The binder covered a stretch of β-sheet, with its flanking loops and helices, on a VRR-NUC endonuclease domain-containing protein from unclassified Caudoviricetes. The surface combined exposed hydrophobic side chains with a group of acidic ones, and the binder was a helical miniprotein of 79 residues.

Target sequence: MATTPEGKVKAEVKKVLAQFGEHIDGFWPVPSGLGESHLDYVGCVDTPQGGRFFAIETKAPGKKPTPRQALRIENVKKAGGVVFVIDGTPKTDTVGQLFSWLKVVTSGGNS

Starting binder sequence: MSELERYARANFRIARRVLEREGVSEAKIREIEREIAELASKQRTQENVKQAFMLVLIKHAPPYAAQFVHHYRRWRRRQ

Co-folded model of the target and the binder:
Amino acid sequence: MATTPEGKVKAEVKKVLAQFGEHIDGFWPVPSGLGESHLDYVGCVDTPQGGRFFAIETKAPGKKPTPRQALRIENVKKAGGVVFVIDGTPKTDTVGQLFSWLKVVTSGGNS
Amino acid sequence: MSELERYARANFRIARRVLEREGVSEAKIREIEREIAELASKQRTQENVKQAFMLVLIKHAPPYAAQFVHHYRRWRRRQ
């Protein structure tokens, strides 16, 4: 059971990811090992056009990425990766954006 | 040779071919392979070994990880 606002957002994200599980190889990095500070989730989705890297940063509603996280997000995007910042706000429906993108790319769409 | 070691060797072959195809120099490939070996040697499951490959490849460039996963999945279907 999620006990924090961010934990509830992660639970929603996990439900979406599970719906595409046969297409995705991804995980929630643990802060250890090489000592990297990473986004919350990294994954690759297999599409008819090849593998696509994507990353997810989850935030409690109303929270934004830190300046360091924002720089990391931009670098991933410049390198051709896709990044979702997901905060669970119903009006922007960032969880729904993740779902829609996964639906499109696994169905042969270009995004 | 253990099953985990055999798994890691197969993944090293995939990663090397991906990096070569991307035009990465031999010296940089060896550097990346050393980083992977260091992190992967700490892992006790195939899944955690795969994650070590992905993390190091992402560190160097997200497209390397995407290509690795693409070819990894093709390799797995043949198993």

All structures and binding outcomes here were predictions from computer models, and none was measured.

In the starting model, the binder's third helix lay across target Phe27, Pro29 and Val42. Its fourth ran from target Phe53 toward Asp25 and Asp46, and its second reached target Leu34. Each mutant was built on the running best, initially the starting design, and compared with it.

Against the target, the mutant with Leu39→Phe and Asn48→Lys was predicted to perform better than the starting design. Binder position 39, in the second helix, rested against target Leu34 with either side chain, while position 48, in the third, made no lasting contact before or after. An aromatic ring offers a leucine more nonpolar surface, but the gain could not be assigned to either mutation alone. Both were carried forward.

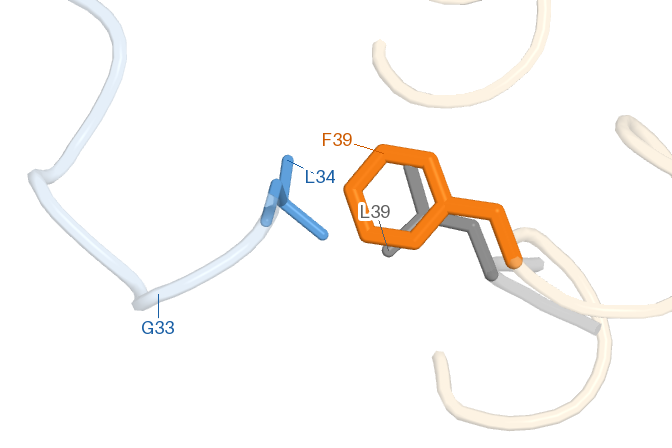
Leu39→Phe beside target Gly33 and Leu34, with the old side chain in gray, the new one in orange and target residues in blue. The close-ups each come from a single predicted structure, whose polar contacts are dashed; the text follows the consensus of the predictions, so the two can differ.

The Ala61→Lys mutation greatly boosted predicted affinity for the target. In the loop between the binder's third and fourth helices, alanine had made no steady contact, and lysine only grazed target Ala79. So light a contact did not explain so large a gain. Lys61 became part of the running best.

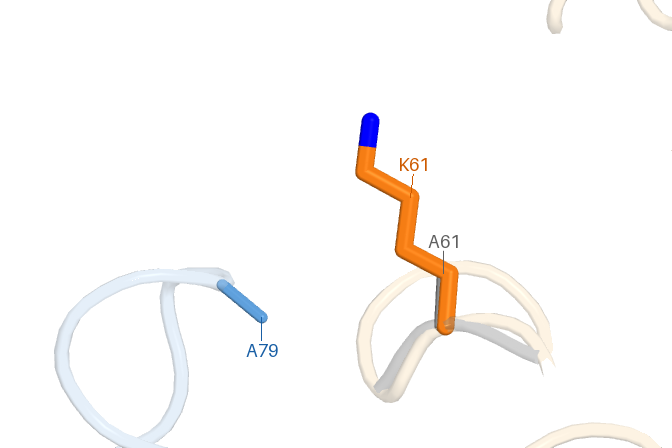
Ala61→Lys, shown with target Ala79.

Once the binder took on Ala66→Gly, its modeled engagement with the target was enhanced. The alanine, in the fourth helix, had pressed against target Gly51, Arg52 and Phe53, whereas glycine only brushed these and Cys44. Glycine usually costs a helix some stability, but removing the methyl group may have let this one settle more comfortably on the sheet. The mutation was kept alongside the earlier three.

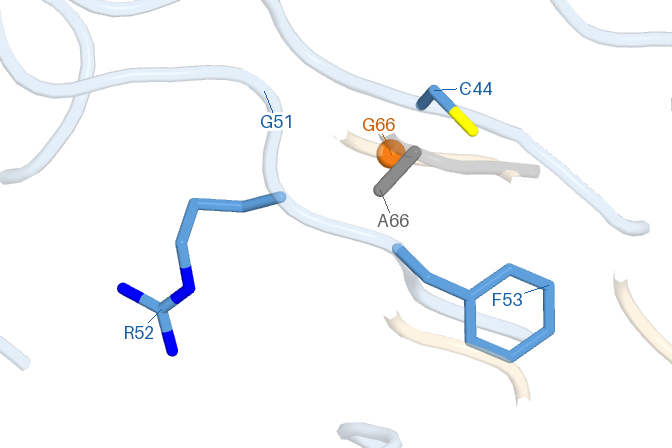
Ala66→Gly, shown with target Cys44, Gly51, Arg52 and Phe53.

When Arg73→Tyr and Arg77→Val were modeled together, the complex was severely destabilized. In the binder's fourth helix, Arg73 had formed salt bridges with target Asp25 and Asp46, hydrogen-bonded to the backbone of Glu22 and leaned on His23. Binder Arg77 had just reached target Asp46. The mutant could not be placed reliably and was dropped. Removing two positive charges beside an acidic patch was a plausible cause, though their shares could not be separated.

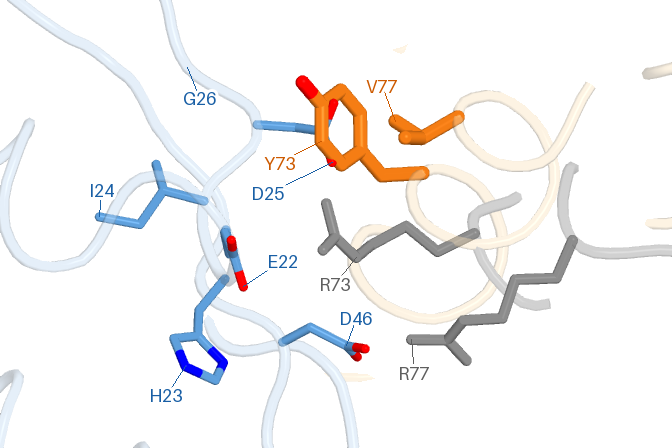
Arg73→Tyr and Arg77→Val laid onto the earlier design's pose, with target Glu22, His23, Asp25 and Asp46.

Val56→Ala in the binder was expected to leave affinity for the target about intact. This third-helix valine had only skimmed target Leu34, and alanine made no steady contact, suggesting that the position contributed little to the interface. The running best kept its valine.

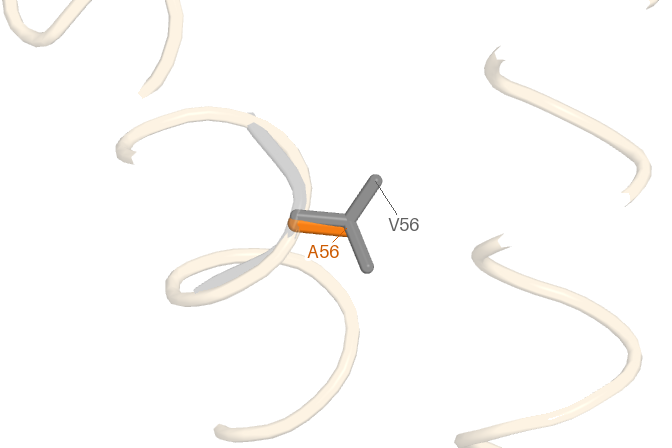
Val56→Ala, with no target residue close enough to be drawn.

Against the target, the Leu55→Ser form was predicted to perform far worse than the running best. Leu55, in the binder's third helix, had nestled against target Phe27 and Pro29, and with serine the model found no dependable binding arrangement. A short, polar side chain probably could not cover those two nonpolar rings. Leucine stayed.

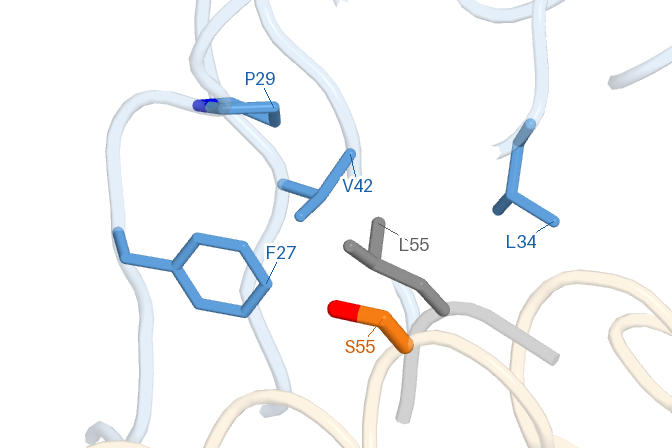
Leu55→Ser laid onto the earlier design's pose, with target Phe27, Pro29, Leu34 and Val42.

The paired Met54→Trp and Val69→Leu mutations badly compromised predicted affinity. In the binder's third helix, Met54 had touched target Phe27, and tryptophan spread onto Gly26, Val42 and Gly43 as well. In the fourth, Leu69 kept the valine's contact with target Cys44 but lost Asp25, and binder Arg73 came away from target His23. The added bulk may have disturbed the seating of the helices, although neither mutation could be blamed alone. Both were discarded.

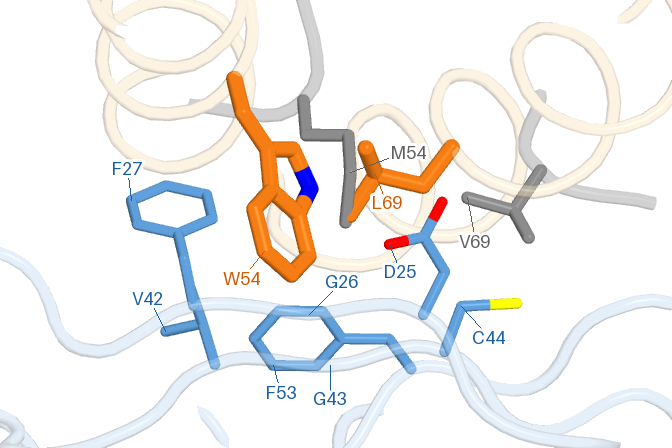
Met54→Trp and Val69→Leu among target residues including Asp25, Phe27, Val42 and Cys44.

With Ile58→Leu in the binder, predicted engagement with the target was sharply impaired. The third-helix isoleucine had lain against target Val42 and Phe53, while leucine reached only Phe53. Nearby, binder Pro62 gained a contact with target Gly81, and binder Pro63 lost one with target Gly80. Leucine is the same size as isoleucine but branches farther from the backbone, so shape was the likely issue, though these modest shifts did not account for the size of the loss. Ile58 was retained.

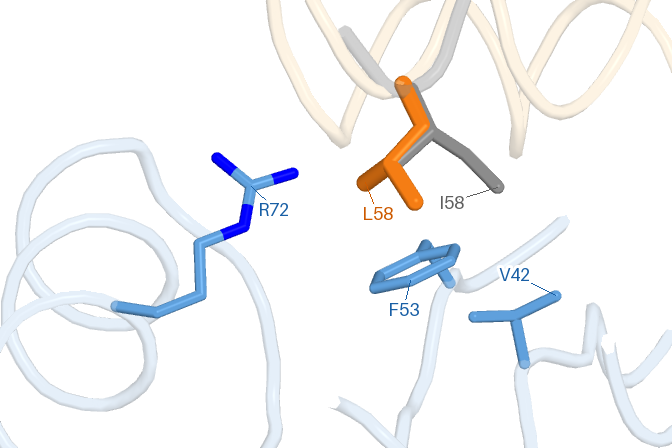
Ile58→Leu, shown with target Val42, Phe53 and Arg72.

When Phe39→Leu and Gln51→Asp were modeled, the complex was strongly destabilized, and no trustworthy pose emerged. The first mutation restored the binder's original residue opposite target Leu34. The second replaced a third-helix glutamine that had lain on target Phe27. A short, charged aspartate would be a poor partner for that ring, but it was not tested separately, so the loss belonged to the pair. Neither was kept.

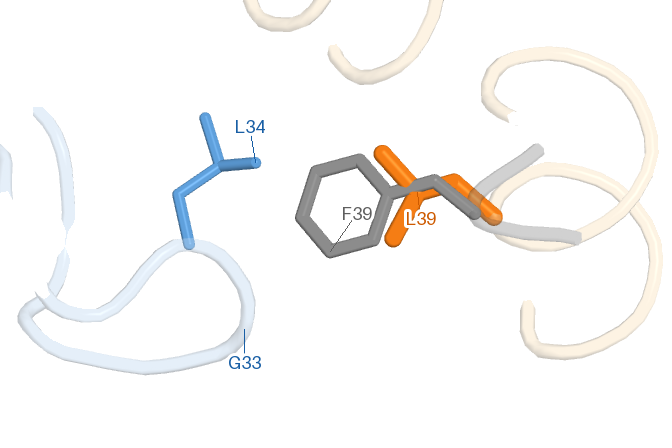
Phe39→Leu laid onto the earlier design's pose, with target Gly33 and Leu34.

Gln67→Glu with Arg73→Gln, both in the binder's fourth helix, was expected to lower affinity for the target. Position 67 kept its hydrogen bond to the backbone of target Gly51. Binder Gln73 made a hydrogen bond to target Asp25 in place of the arginine's salt bridges and other contacts, and binder Lys50 gained packing against that same aspartate. Both mutations made the binder more negative near an acidic surface, which may explain their joint cost. The running best was unchanged.

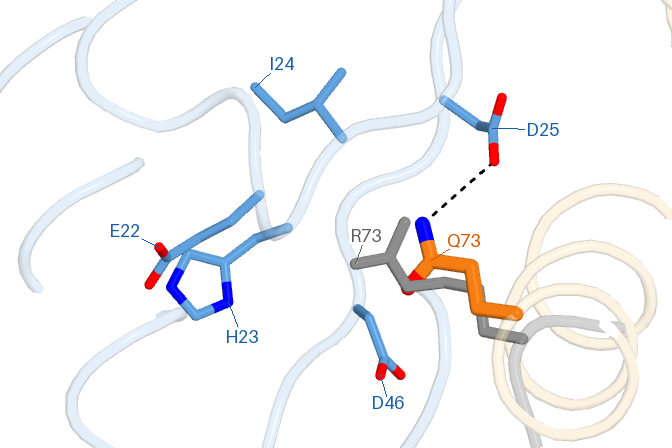
Arg73→Gln, shown with target Glu22, His23, Asp25 and Asp46.

Against the target, the Arg77→Leu form performed far worse in the predictions than the running best. Near the end of the binder's fourth helix, Arg77 had made only glancing contact with target Asp46, yet the leucine mutant had no reliable placement. That contact alone did not explain the result, though longer-range attraction to the acidic patch might have. Arginine was retained.

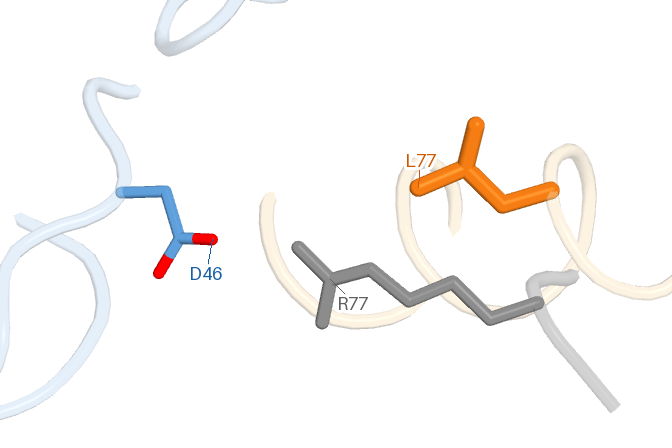
Arg77→Leu, shown with target Asp46.

The Ile58→Val mutation largely spared predicted affinity. Like leucine at this binder position, valine held on to target Phe53 and lost Val42, so the Val42 contact appeared dispensable. Binder Pro62 also picked up target Gly80 and Gly81. Valine shares isoleucine's branch at the β-carbon, which may have preserved a fit that leucine could not. With no clear gain, it was not carried forward.

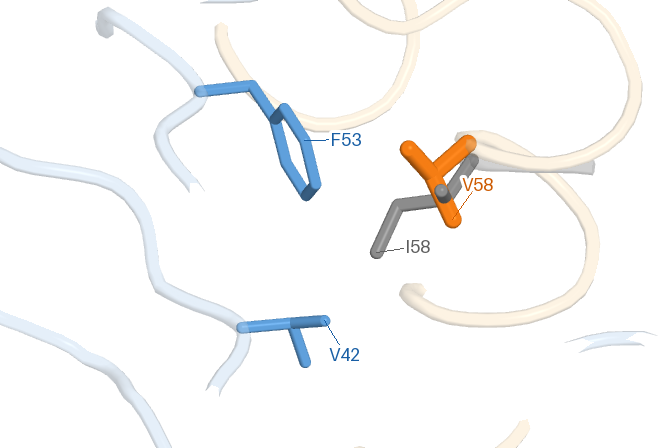
Ile58→Val, shown with target Val42 and Phe53.

When the binder took on Ile58→Tyr and Gly66→Asn, its computed engagement with the target was heavily impaired. Both original residues had faced target Phe53, with the isoleucine also on Val42 and the glycine close to Cys44, Gly51 and Arg52. The model could not settle on a pose for the mutant. Two larger, more polar side chains may have crowded this part of the sheet, but their effects were not separated. Both were dropped.

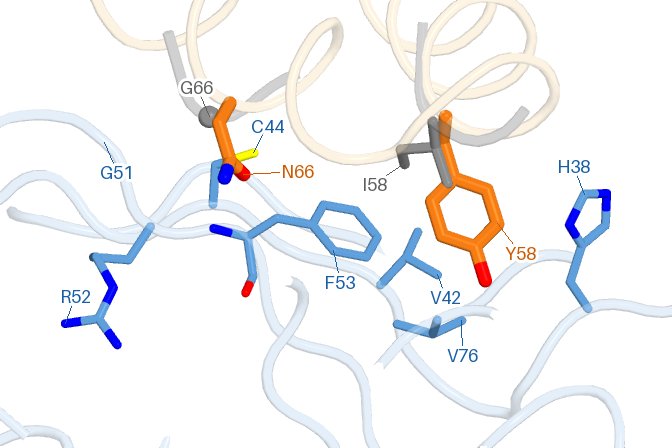
Ile58→Tyr and Gly66→Asn among target residues including Val42, Cys44, Gly51 and Phe53.

When Leu55→Asp was modeled, the complex was greatly destabilized. As with serine, the binder's packing against target Phe27 and Pro29 gave way to an uncertain placement. Burying a carboxylate against nonpolar rings is costly, and the two mutants together suggested that this position needed a hydrophobic side chain. Leu55 remained.

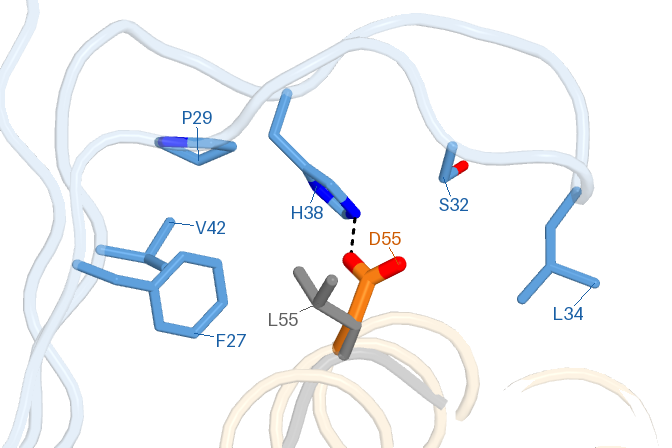
Leu55→Asp among target residues including Phe27, Pro29, Leu34 and Val42.

Phe39→Thr in the binder was expected to leave affinity essentially intact. The ring had rested on target Leu34, which the smaller threonine only just reached. Close packing against this target loop therefore seemed optional, a further reason not to credit the earlier double mutant's gain to phenylalanine alone. The running best kept Phe39.

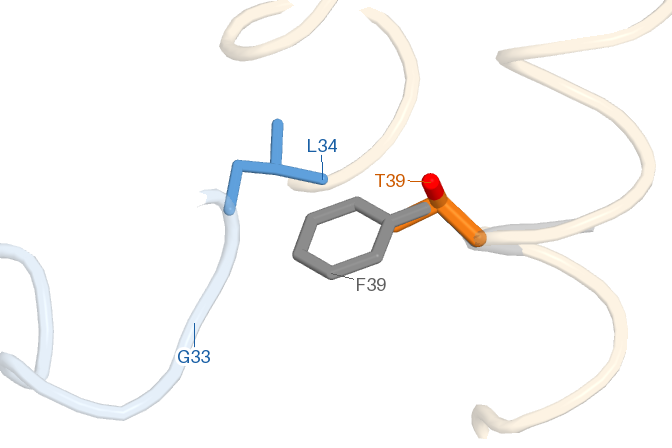
Phe39→Thr, shown with target Gly33 and Leu34.

Against the target, the Arg73→His form was computed to perform far worse than the running best. Histidine hydrogen-bonded to target Asp25 but lost the salt bridges to Asp25 and Asp46, along with the contacts to Glu22 and His23. Binder Glu47 also ended up near the like charge of target Asp25. Shorter and mostly neutral, histidine probably lacked the reach and charge to span the aspartates, as glutamine also would. It was not adopted.

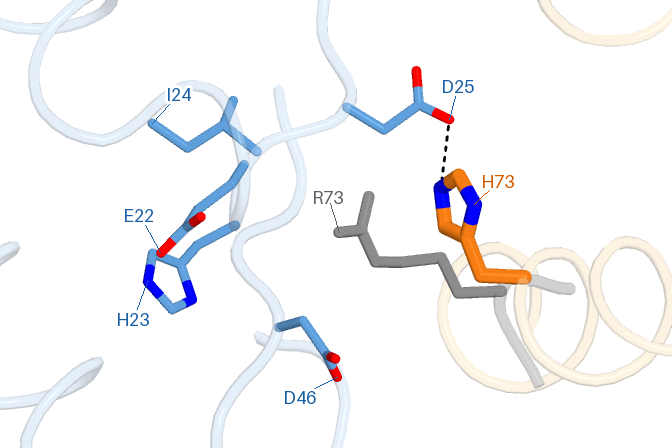
Arg73→His, shown with target Glu22, His23, Asp25 and Asp46.

The Gly66→Asp mutation severely compromised predicted affinity. The binder's glycine had sat lightly over target Cys44, Gly51, Arg52 and Phe53, and with aspartate no convincing complex formed. Since even alanine had fared worse than glycine here, there was probably too little room for a larger, charged group. Glycine stayed.

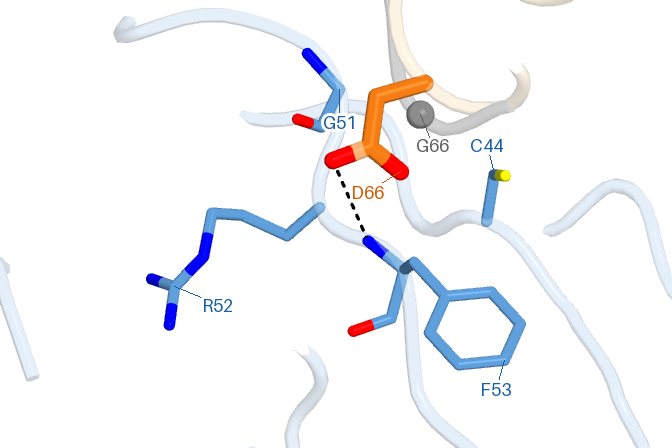
Gly66→Asp, shown with target Cys44, Gly51, Arg52 and Phe53.

Once the binder took on Val69→Gly, its predicted engagement with the target was greatly impaired. Valine had filled the space against target Asp25 and Cys44, and without it the binder's position became uncertain. Glycine removed that packing surface and may also have loosened the fourth helix, which already carried Gly66 about a turn away. The mutation was discarded.

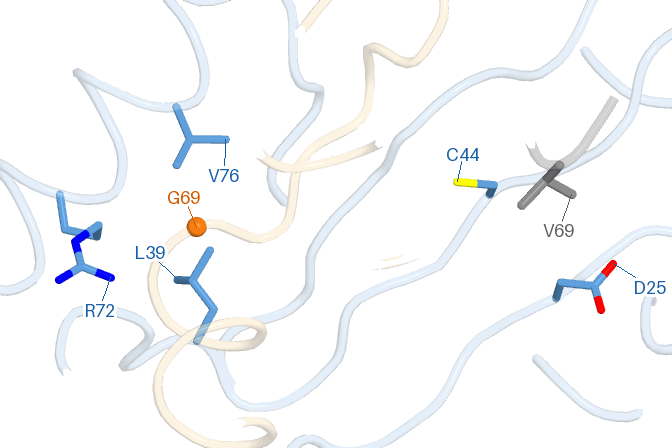
Val69→Gly laid onto the earlier design's pose, with target residues including Asp25 and Cys44.

The best design overall carried Leu39→Phe, Asn48→Lys, Ala61→Lys and Ala66→Gly. It was predicted to bind far better than the starting design, and its interface was modeled with confidence.

Final binder sequence: MSELERYARANFRIARRVLEREGVSEAKIREIEREIAEFASKQRTQEKVKQAFMLVLIKHKPPYAGQFVHHYRRWRRRQ

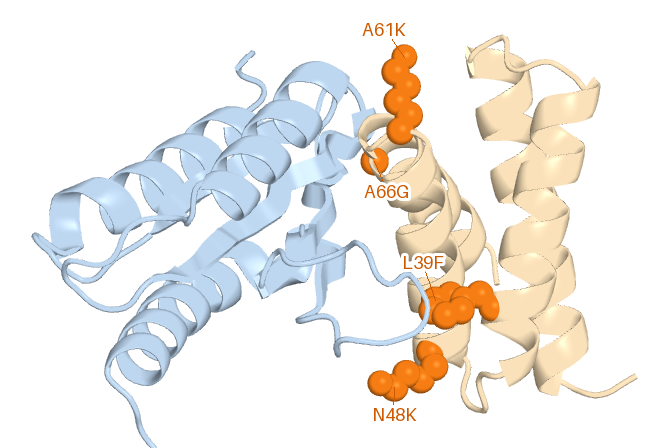
The whole final complex, with the target in pale blue, the binder in pale orange and side chains that differ from the start as orange spheres.

On the nonpolar part of this target, the predictions favored closely fitted hydrophobic side chains: binder Leu55 against target Phe27 and Pro29, and a β-branched isoleucine or valine at binder position 58 against target Phe53. Binder Gln51 and Met54 also covered target Phe27, although they were changed only in double mutants. Along the fourth helix, the models preferred glycine at position 66, where space appeared tight, and valine at 69, against target Cys44. Lysine was favored at binder position 61 for reasons the contacts left unclear, while positions 39 and 56 tolerated smaller residues.

At the acidic patch, the predictions favored long, positively charged side chains, with binder Arg73 spanning target Asp25 and Asp46 and binder Arg77 nearby. In the final model, target Asp25 also formed a salt bridge with binder Lys50, and target Asp46 took a salt bridge from binder Arg74 and a hydrogen bond from binder His70, though none of those three binder residues was mutated. The changes to avoid, on these predictions, were polar residues at binder position 55, leucine at 58, added bulk at 66, glycine at 69 and loss of the arginine at 73 or 77.